Scientist: The site on this bacterial cyclophilin-like domain-containing protein mixes tyrosine rings with glutamates and small polar groups. How does a binder cover the rings while giving the polar groups partners to replace water?

The target is MNIKIGTDSFTVSLTESATVAEWLSLLPLTLDMKDLNANEKHAELPRALPTSPVDPGRVQAGDVMLYGSSTLVIIYESFPTSYRYTKLGRIQEATGLKAALGKGSVSVRFEAGQ

The starting design, an 84-residue minibinder, is SNPKFANESEEEEKERLEMKVEARQIGQGLDERLHKLETALEADRKENGGPGDSTPEARRLKRKMKAVKRRIAALHAYRQKHLL

Co-folded model of the target and the binder:
Amino acid sequence: MNIKIGTDSFTVSLTESATVAEWLSLLPLTLDMKDLNANEKHAELPRALPTSPVDPGRVQAGDVMLYGSSTLVIIYESFPTSYRYTKLGRIQEATGLKAALGKGSVSVRFEAGQ
Amino acid sequence: SNPKFANESEEEEKERLEMKVEARQIGQGLDERLHKLETALEADRKENGGPGDSTPEARRLKRKMKAVKRRIAALHAYRQKHLL
């Protein structure tokens, strides 16, 4: 799976799960993602997905996750958390991810190719 | 659409999604505060060389951590019931 932000492209290693299968059925998808706390981007999906929430204790840059049943989250800075997420995957090489995402809202394209 | 909230008006959905974001921002602030308290407690242990948290400062930090943990738990319960 690929994430495209302007001219930048990032490859995502996907978890094998029912959630990811339903996530892939929504692609290709373009989301206007908003910033939260200078460490993540988030957007609402067009429909709820199945969930298997886990508290990771800490999230890492490159994590792609589902919060609740419909909020897509991309992490670009590591931080400790008490939140529960359903993991979707992880960006294989997160170098340049923060710069590509920028400080504000950003248009992100999700494509099922790999 | 989310079937838990299928009977929402457009205005009610907008309000819930805004509260969902706001509650996450509050929760991340509480997580950060808890992390800072944990770091301060570890520094006190290294400075004073003792296990068991016997110093007055260590007891004060533990009380604050307990209060923050209660707020985190209450926030997660509220979010699960009303926002997720």
């Amino acid at each position: 799976m690929n994430i495209k932000i302007g001219t930048d492209s990032f490859t995502v290693s996907l978890t094998e799960s029912a959630t990811v299968a339903e996530w892939l059925s929504l692609l290709p998808l373009t989301l206007d993602m908003k910033d939260l706390n200078a460490n993540e981007k988030h957007a609402e999906l067009p429909r709820a997905l199945p969930t298997s929430p886990v508290d990771p204790g800490r999230v890492q840059a490159g994590d792609v996750m589902l919060y609740g049943s419909s909020t897509l989250v991309i992490i670009y800075e590591s931080f400790p958390t008490s939140y529960r997420y359903t993991k979707l995957g992880r960006i294989q090489e997160a170098t340049g991810l923060k710069a590509a995402l920028g400080k504000g809202s950003v248009s992100v394209r999700f494509e099922a190719g790999q | 659409s989310n079937p838990k909230f299928a009977n929402e008006s457009e205005e009610e959905e907008k309000e819930r999604l805004e509260m969902k974001v706001e509650a996450r921002q509050i929760g991340q602030g509480l997580d950060e505060r808890l992390h800072k308290l944990e770091t301060a407690l570890e520094a006190d242990r290294k400075e004073n060389g003792g296990p068991g948290d016997s110093t007055p400062e260590a007891r004060r930090l533990k009380r604050k951590m307990k209060a923050v943990k209660r707020r985190i738990a209450a926030l997660h319960a509220y979010r699960q019931k009303h926002l997720l």

Colleague: Its first helix supplies most of the contacts, helped by the second helix and both chain ends. The structures and binding effects are all computed estimates, untested by experiment. Each mutant is built on and compared with the baseline, the best design so far.

Scientist: What does L17S+R24Y+Q25S, in the first helix, do?

Colleague: It is predicted to bind worse. In the baseline, L17 rests against target E44, Q25 hydrogen-bonds to target N37, and R24 lies against target L36, Y67 and Y83 while forming a salt bridge with E40. The mutant cannot be placed reliably, so losing these contacts is only a plausible cause.

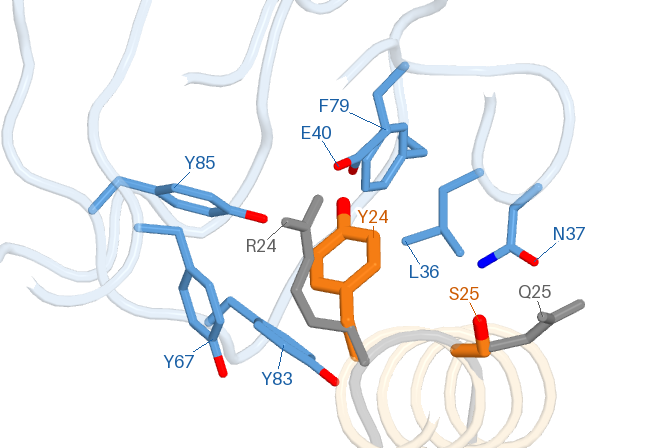
R24Y+Q25S is overlaid on the earlier pose near target L36, N37 and E40, with old side chains gray, new ones orange and target residues blue. Here and below, any dashes link polar atoms that lie close in one sampled model; some don't hold up in repeat predictions, and the text doesn't count them.

Scientist: And E32R+H35D in the first helix, with V68I in the second?

Colleague: This mutant is predicted to bind far better and becomes the baseline. E32 has no steady partner, whereas R32 reaches target N37. D35 lies against target P80 as histidine does, and position 68 stays off the interface. Swapping an acid for a long, positive side chain may suit this glutamate-bearing site, but the substitutions are not separated.

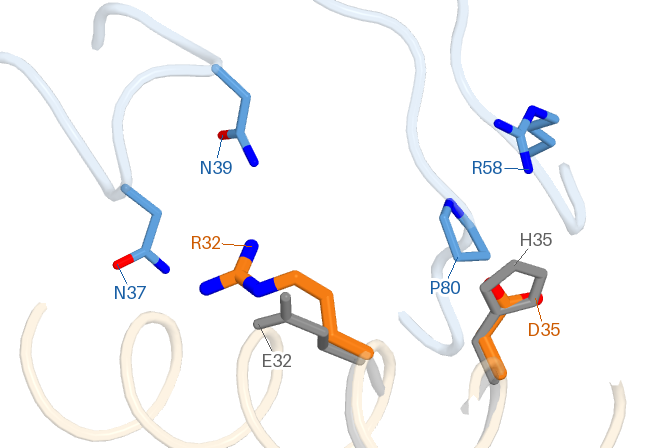
H35D+E32R is shown with target N37, N39, R58 and P80.

Scientist: What about Q28L, in the first helix?

Colleague: Predicted binding is far worse. Q28 hydrogen-bonds to target N37 and E40 while leaning on F79. Leucine cannot make those bonds, which probably explains the loss, though the mutant's position on the target is uncertain.

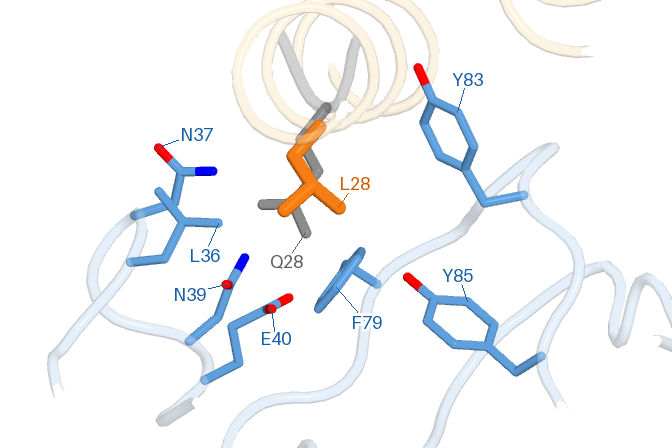
Q28L is shown with target N37, E40 and F79.

Scientist: How does R70K+Q80E, in the second helix, fare?

Colleague: It is predicted to bind better, and both substitutions carry forward. Position 70 has no lasting contact either way, while E80 newly grazes target R84. Charge attraction may help, but so faint a contact explains little.

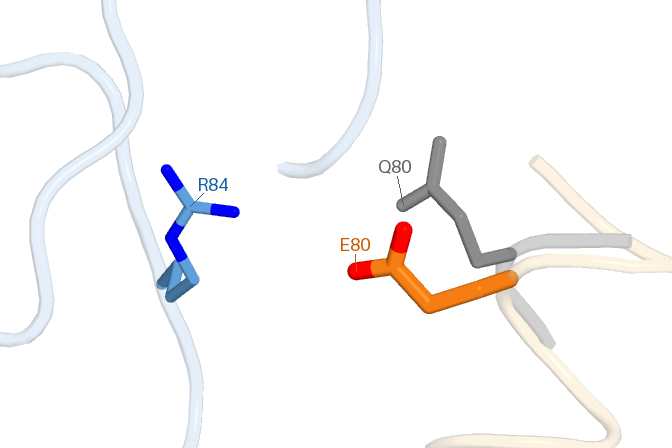
Q80E is shown with target R84.

Scientist: Back in the first helix, what does R32Q do?

Colleague: The mutant is predicted to bind far worse. In this baseline R32 hydrogen-bonds to the backbone of target N37, whereas glutamine only brushes target N39. Arginine's reach, its charge or both seem to matter.

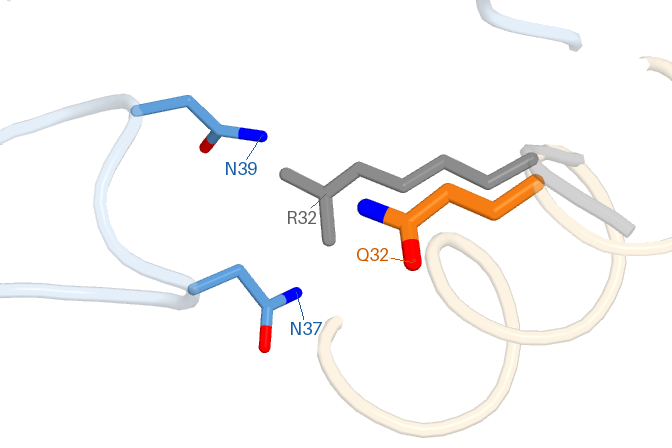
R32Q is shown with target N37 and N39.

Scientist: And the charge reversal R79E, in the second helix?

Colleague: That is predicted to bind far better, so it joins the baseline. R79 lies against target Y67 and Y83, while E79 hydrogen-bonds to both and still rests on Y83. A carboxylate is a good acceptor for tyrosine hydroxyls, which may explain the gain. Binder R32 loses its backbone bond meanwhile, so that bond may not be the whole of its value.

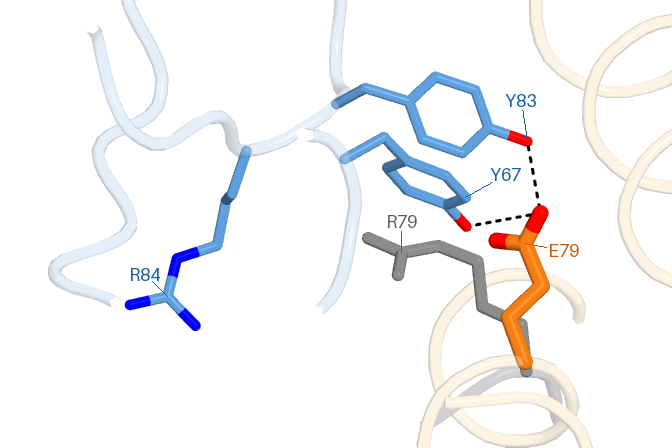
R79E is shown with target Y67, Y83 and R84.

Scientist: What comes of E38L+K81E, one in each helix?

Colleague: Predicted binding is about the same, and the baseline stays. Neither position holds on to the target before or after. Binder R32 regains contact with target N37, to no evident benefit.

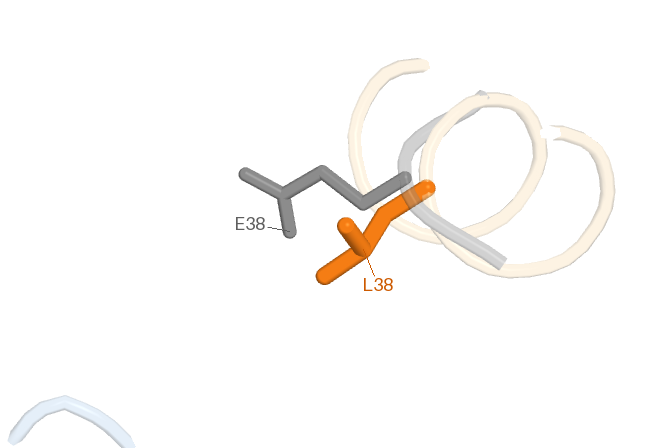
E38L is shown, with no target residue close enough to draw.

Scientist: What about S9T+D35H, which alters a loop and restores the histidine?

Colleague: There is little predicted change, and neither is kept. Position 9 is off the interface, and either residue at 35 meets target P80. This suggests that H35D contributes little to the earlier gain.

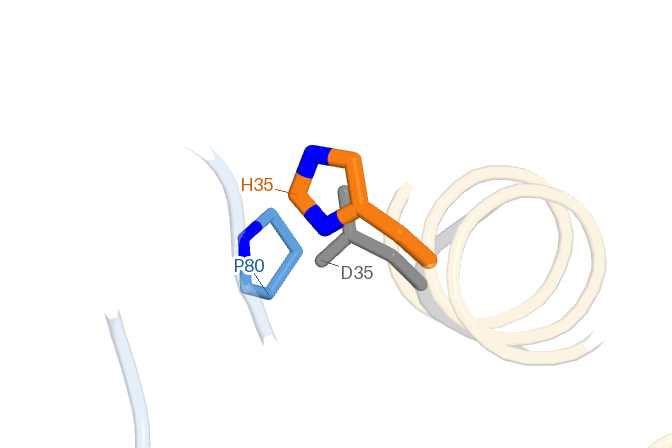
D35H is shown with target P80.

Scientist: And L84F, at the binder's C-terminus?

Colleague: It is predicted to bind worse. Both side chains sit against target Y67 and G68, so the ring finds no new partner, and binder K20 loses its hydrogen bond to target S70. The larger, flatter group may fit less well, but the contacts do not settle it.

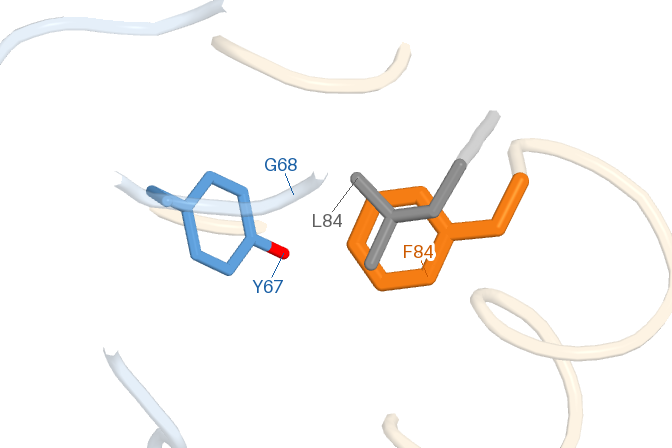
L84F is shown with target Y67 and G68.

Scientist: What happens with R24Q alone?

Colleague: It is predicted to bind about equally well, and R24 stays. Glutamine still covers target L36, Y67 and Y83 but gives up the salt bridge to E40 and a hydrogen bond to Y85. Packing may be this position's main job, or a new bond from binder Q28 to target N39 may compensate.

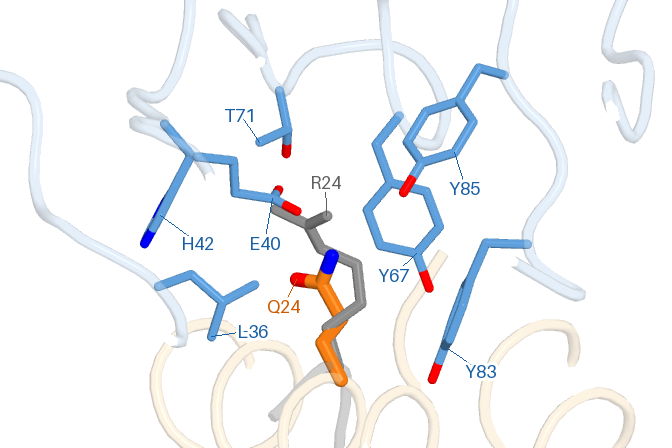
R24Q is shown with target L36, E40, Y67, Y83 and Y85.

Scientist: And R24S+G27S+E79R, across both helices?

Colleague: Far worse binding is predicted, with no dependable placement. Serine is probably too short to replace R24's packing, and E79R undoes a favorable substitution. S27 also adds bulk where glycine skims target Y83. Their shares of the loss are unknown.

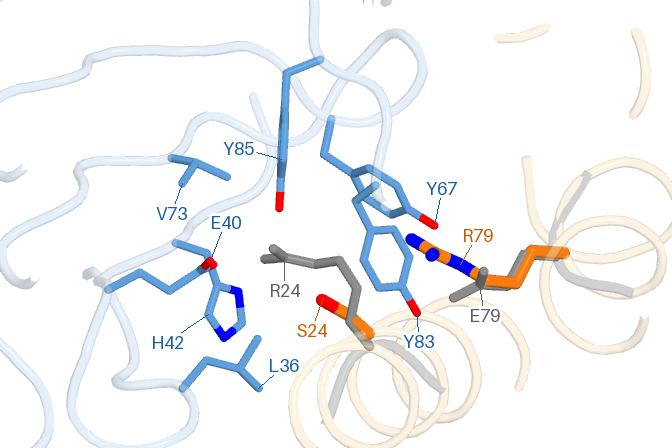
R24S+E79R is overlaid on the earlier pose near target L36, E40, Y67 and Y83.

Scientist: How about V21A+D31E+E79D, which preserves every charge?

Colleague: This one is predicted to bind worse. V21 rests on target H42, which alanine hardly reaches. E31, like D31, hydrogen-bonds to target loop residue S82. The shorter D79 keeps the bond to target Y67 but loses Y83. Reduced reach at 21 or 79 is a likely cause, though neither is isolated.

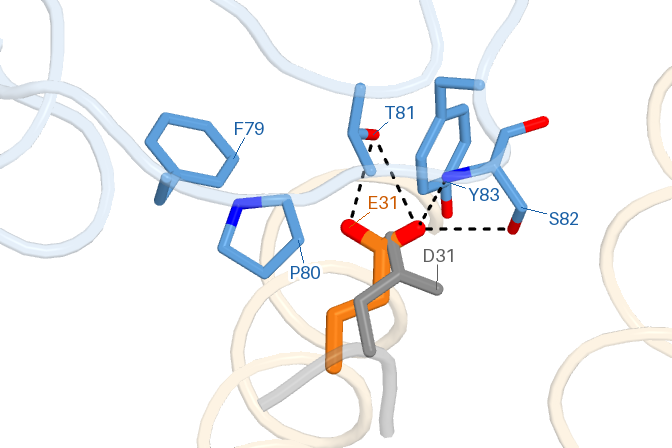
D31E is shown with target T81, S82 and Y83.

Scientist: What does E13R+H82Y, one in each helix, do?

Colleague: Predicted binding is essentially unchanged, so the baseline holds. Neither the old nor the new side chains engage the target steadily.

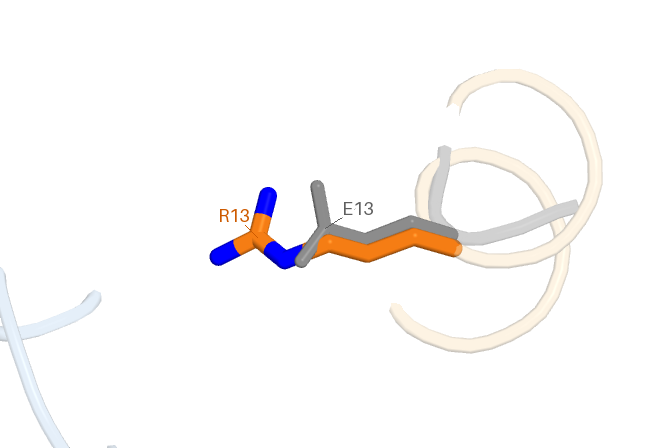
E13R is shown, with no target residue near enough to draw.

Scientist: And R24Q+R71E?

Colleague: The prediction is again level with the baseline, which stays. Q24 makes the same contacts as it does alone, and position 71, in the second helix, has no stable partner with either charge.

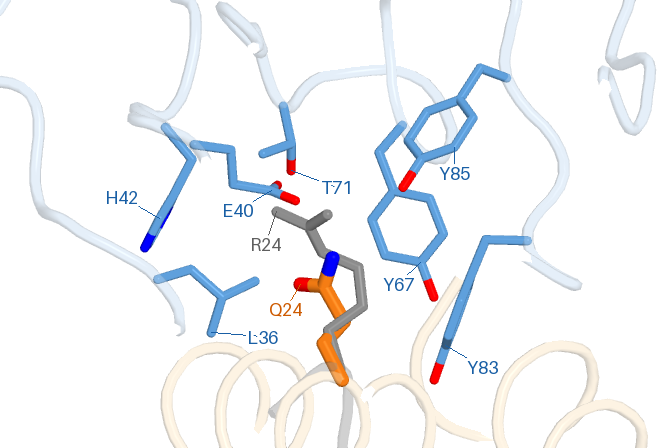
R24Q is shown with target L36, E40, Y67 and Y83.

Scientist: What about K20F+G27M in the first helix, with I72V in the second?

Colleague: The mutant is predicted to bind far worse. K20 forms a salt bridge with target E44 and hydrogen-bonds to S70 and T71, whereas F20 only lies against target L36 and Y67. M27 settles on target Y83, and either residue at 72 just grazes target S82. The added nonpolar contact apparently cannot repay the lost lysine bonds, although crowding at 27 could also contribute.

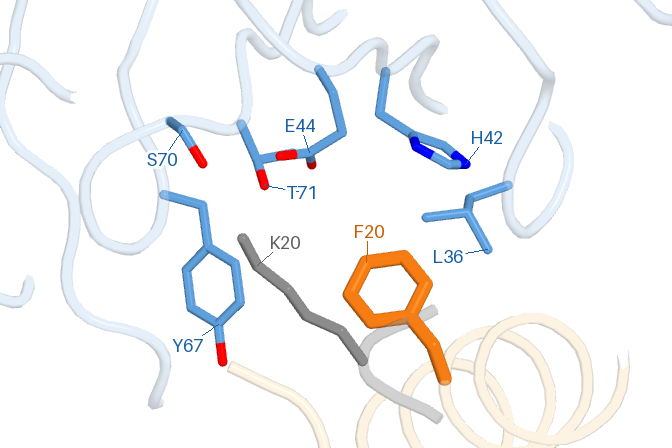
K20F is shown with target L36, E44, Y67, S70 and T71.

Scientist: And Q25E, in the first helix?

Colleague: It is predicted to bind much as before and is not kept. Both residues touch target L36 and share a backbone-mediated hydrogen bond with target N37, interactions that probably need no particular charge.

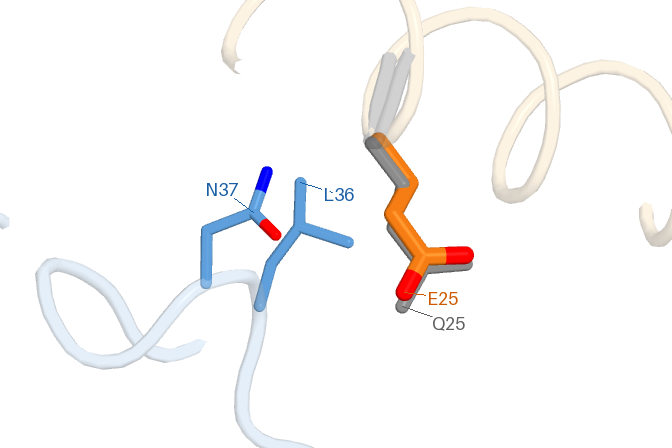
Q25E is shown with target L36 and N37.

Scientist: Which design is best overall?

Colleague: The one carrying E32R+H35D+V68I+R70K+R79E+Q80E. It is predicted to bind far better than the start, with a confidently modeled interface.

Its sequence is SNPKFANESEEEEKERLEMKVEARQIGQGLDRRLDKLETALEADRKENGGPGDSTPEARRLKRKMKAIKKRIAALHAYEEKHLL

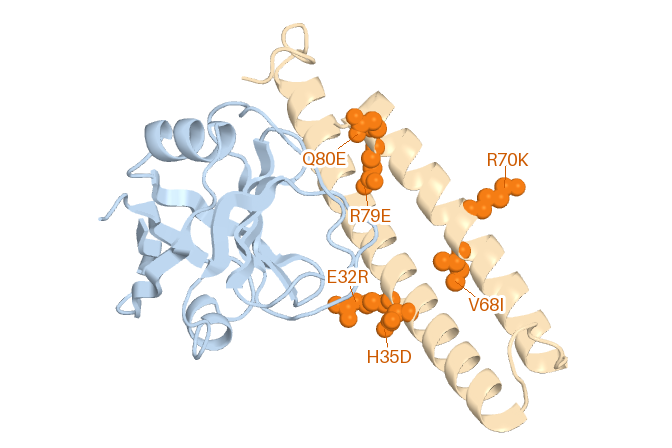
The whole final complex is shown with the target pale blue, the binder pale orange and side chains that differ from the start as orange spheres.

Scientist: So what does this target want from a binder?

Colleague: The predictions favor polar side chains with the right reach. Single substitutions support glutamine at 28 for target N37 and E40, arginine at 32 near target N37, and glutamate at 79 for target Y67 and Y83. Lysine at 20, facing target E44, also looks important, though that evidence comes from a combined mutant. Binder D31 and H76 hold the target loop at S82, but neither is varied alone.

Around these, the models favor packing from arginine or glutamine at 24, and leucine over phenylalanine at 84. Positions 25 and 35 tolerate either an acid or the starting residue. The predictions disfavor replacing hydrogen-bonding side chains with hydrophobic ones, putting glutamine at 32 or arginine at 79, and, less certainly, shortening side chains until they lose their partners.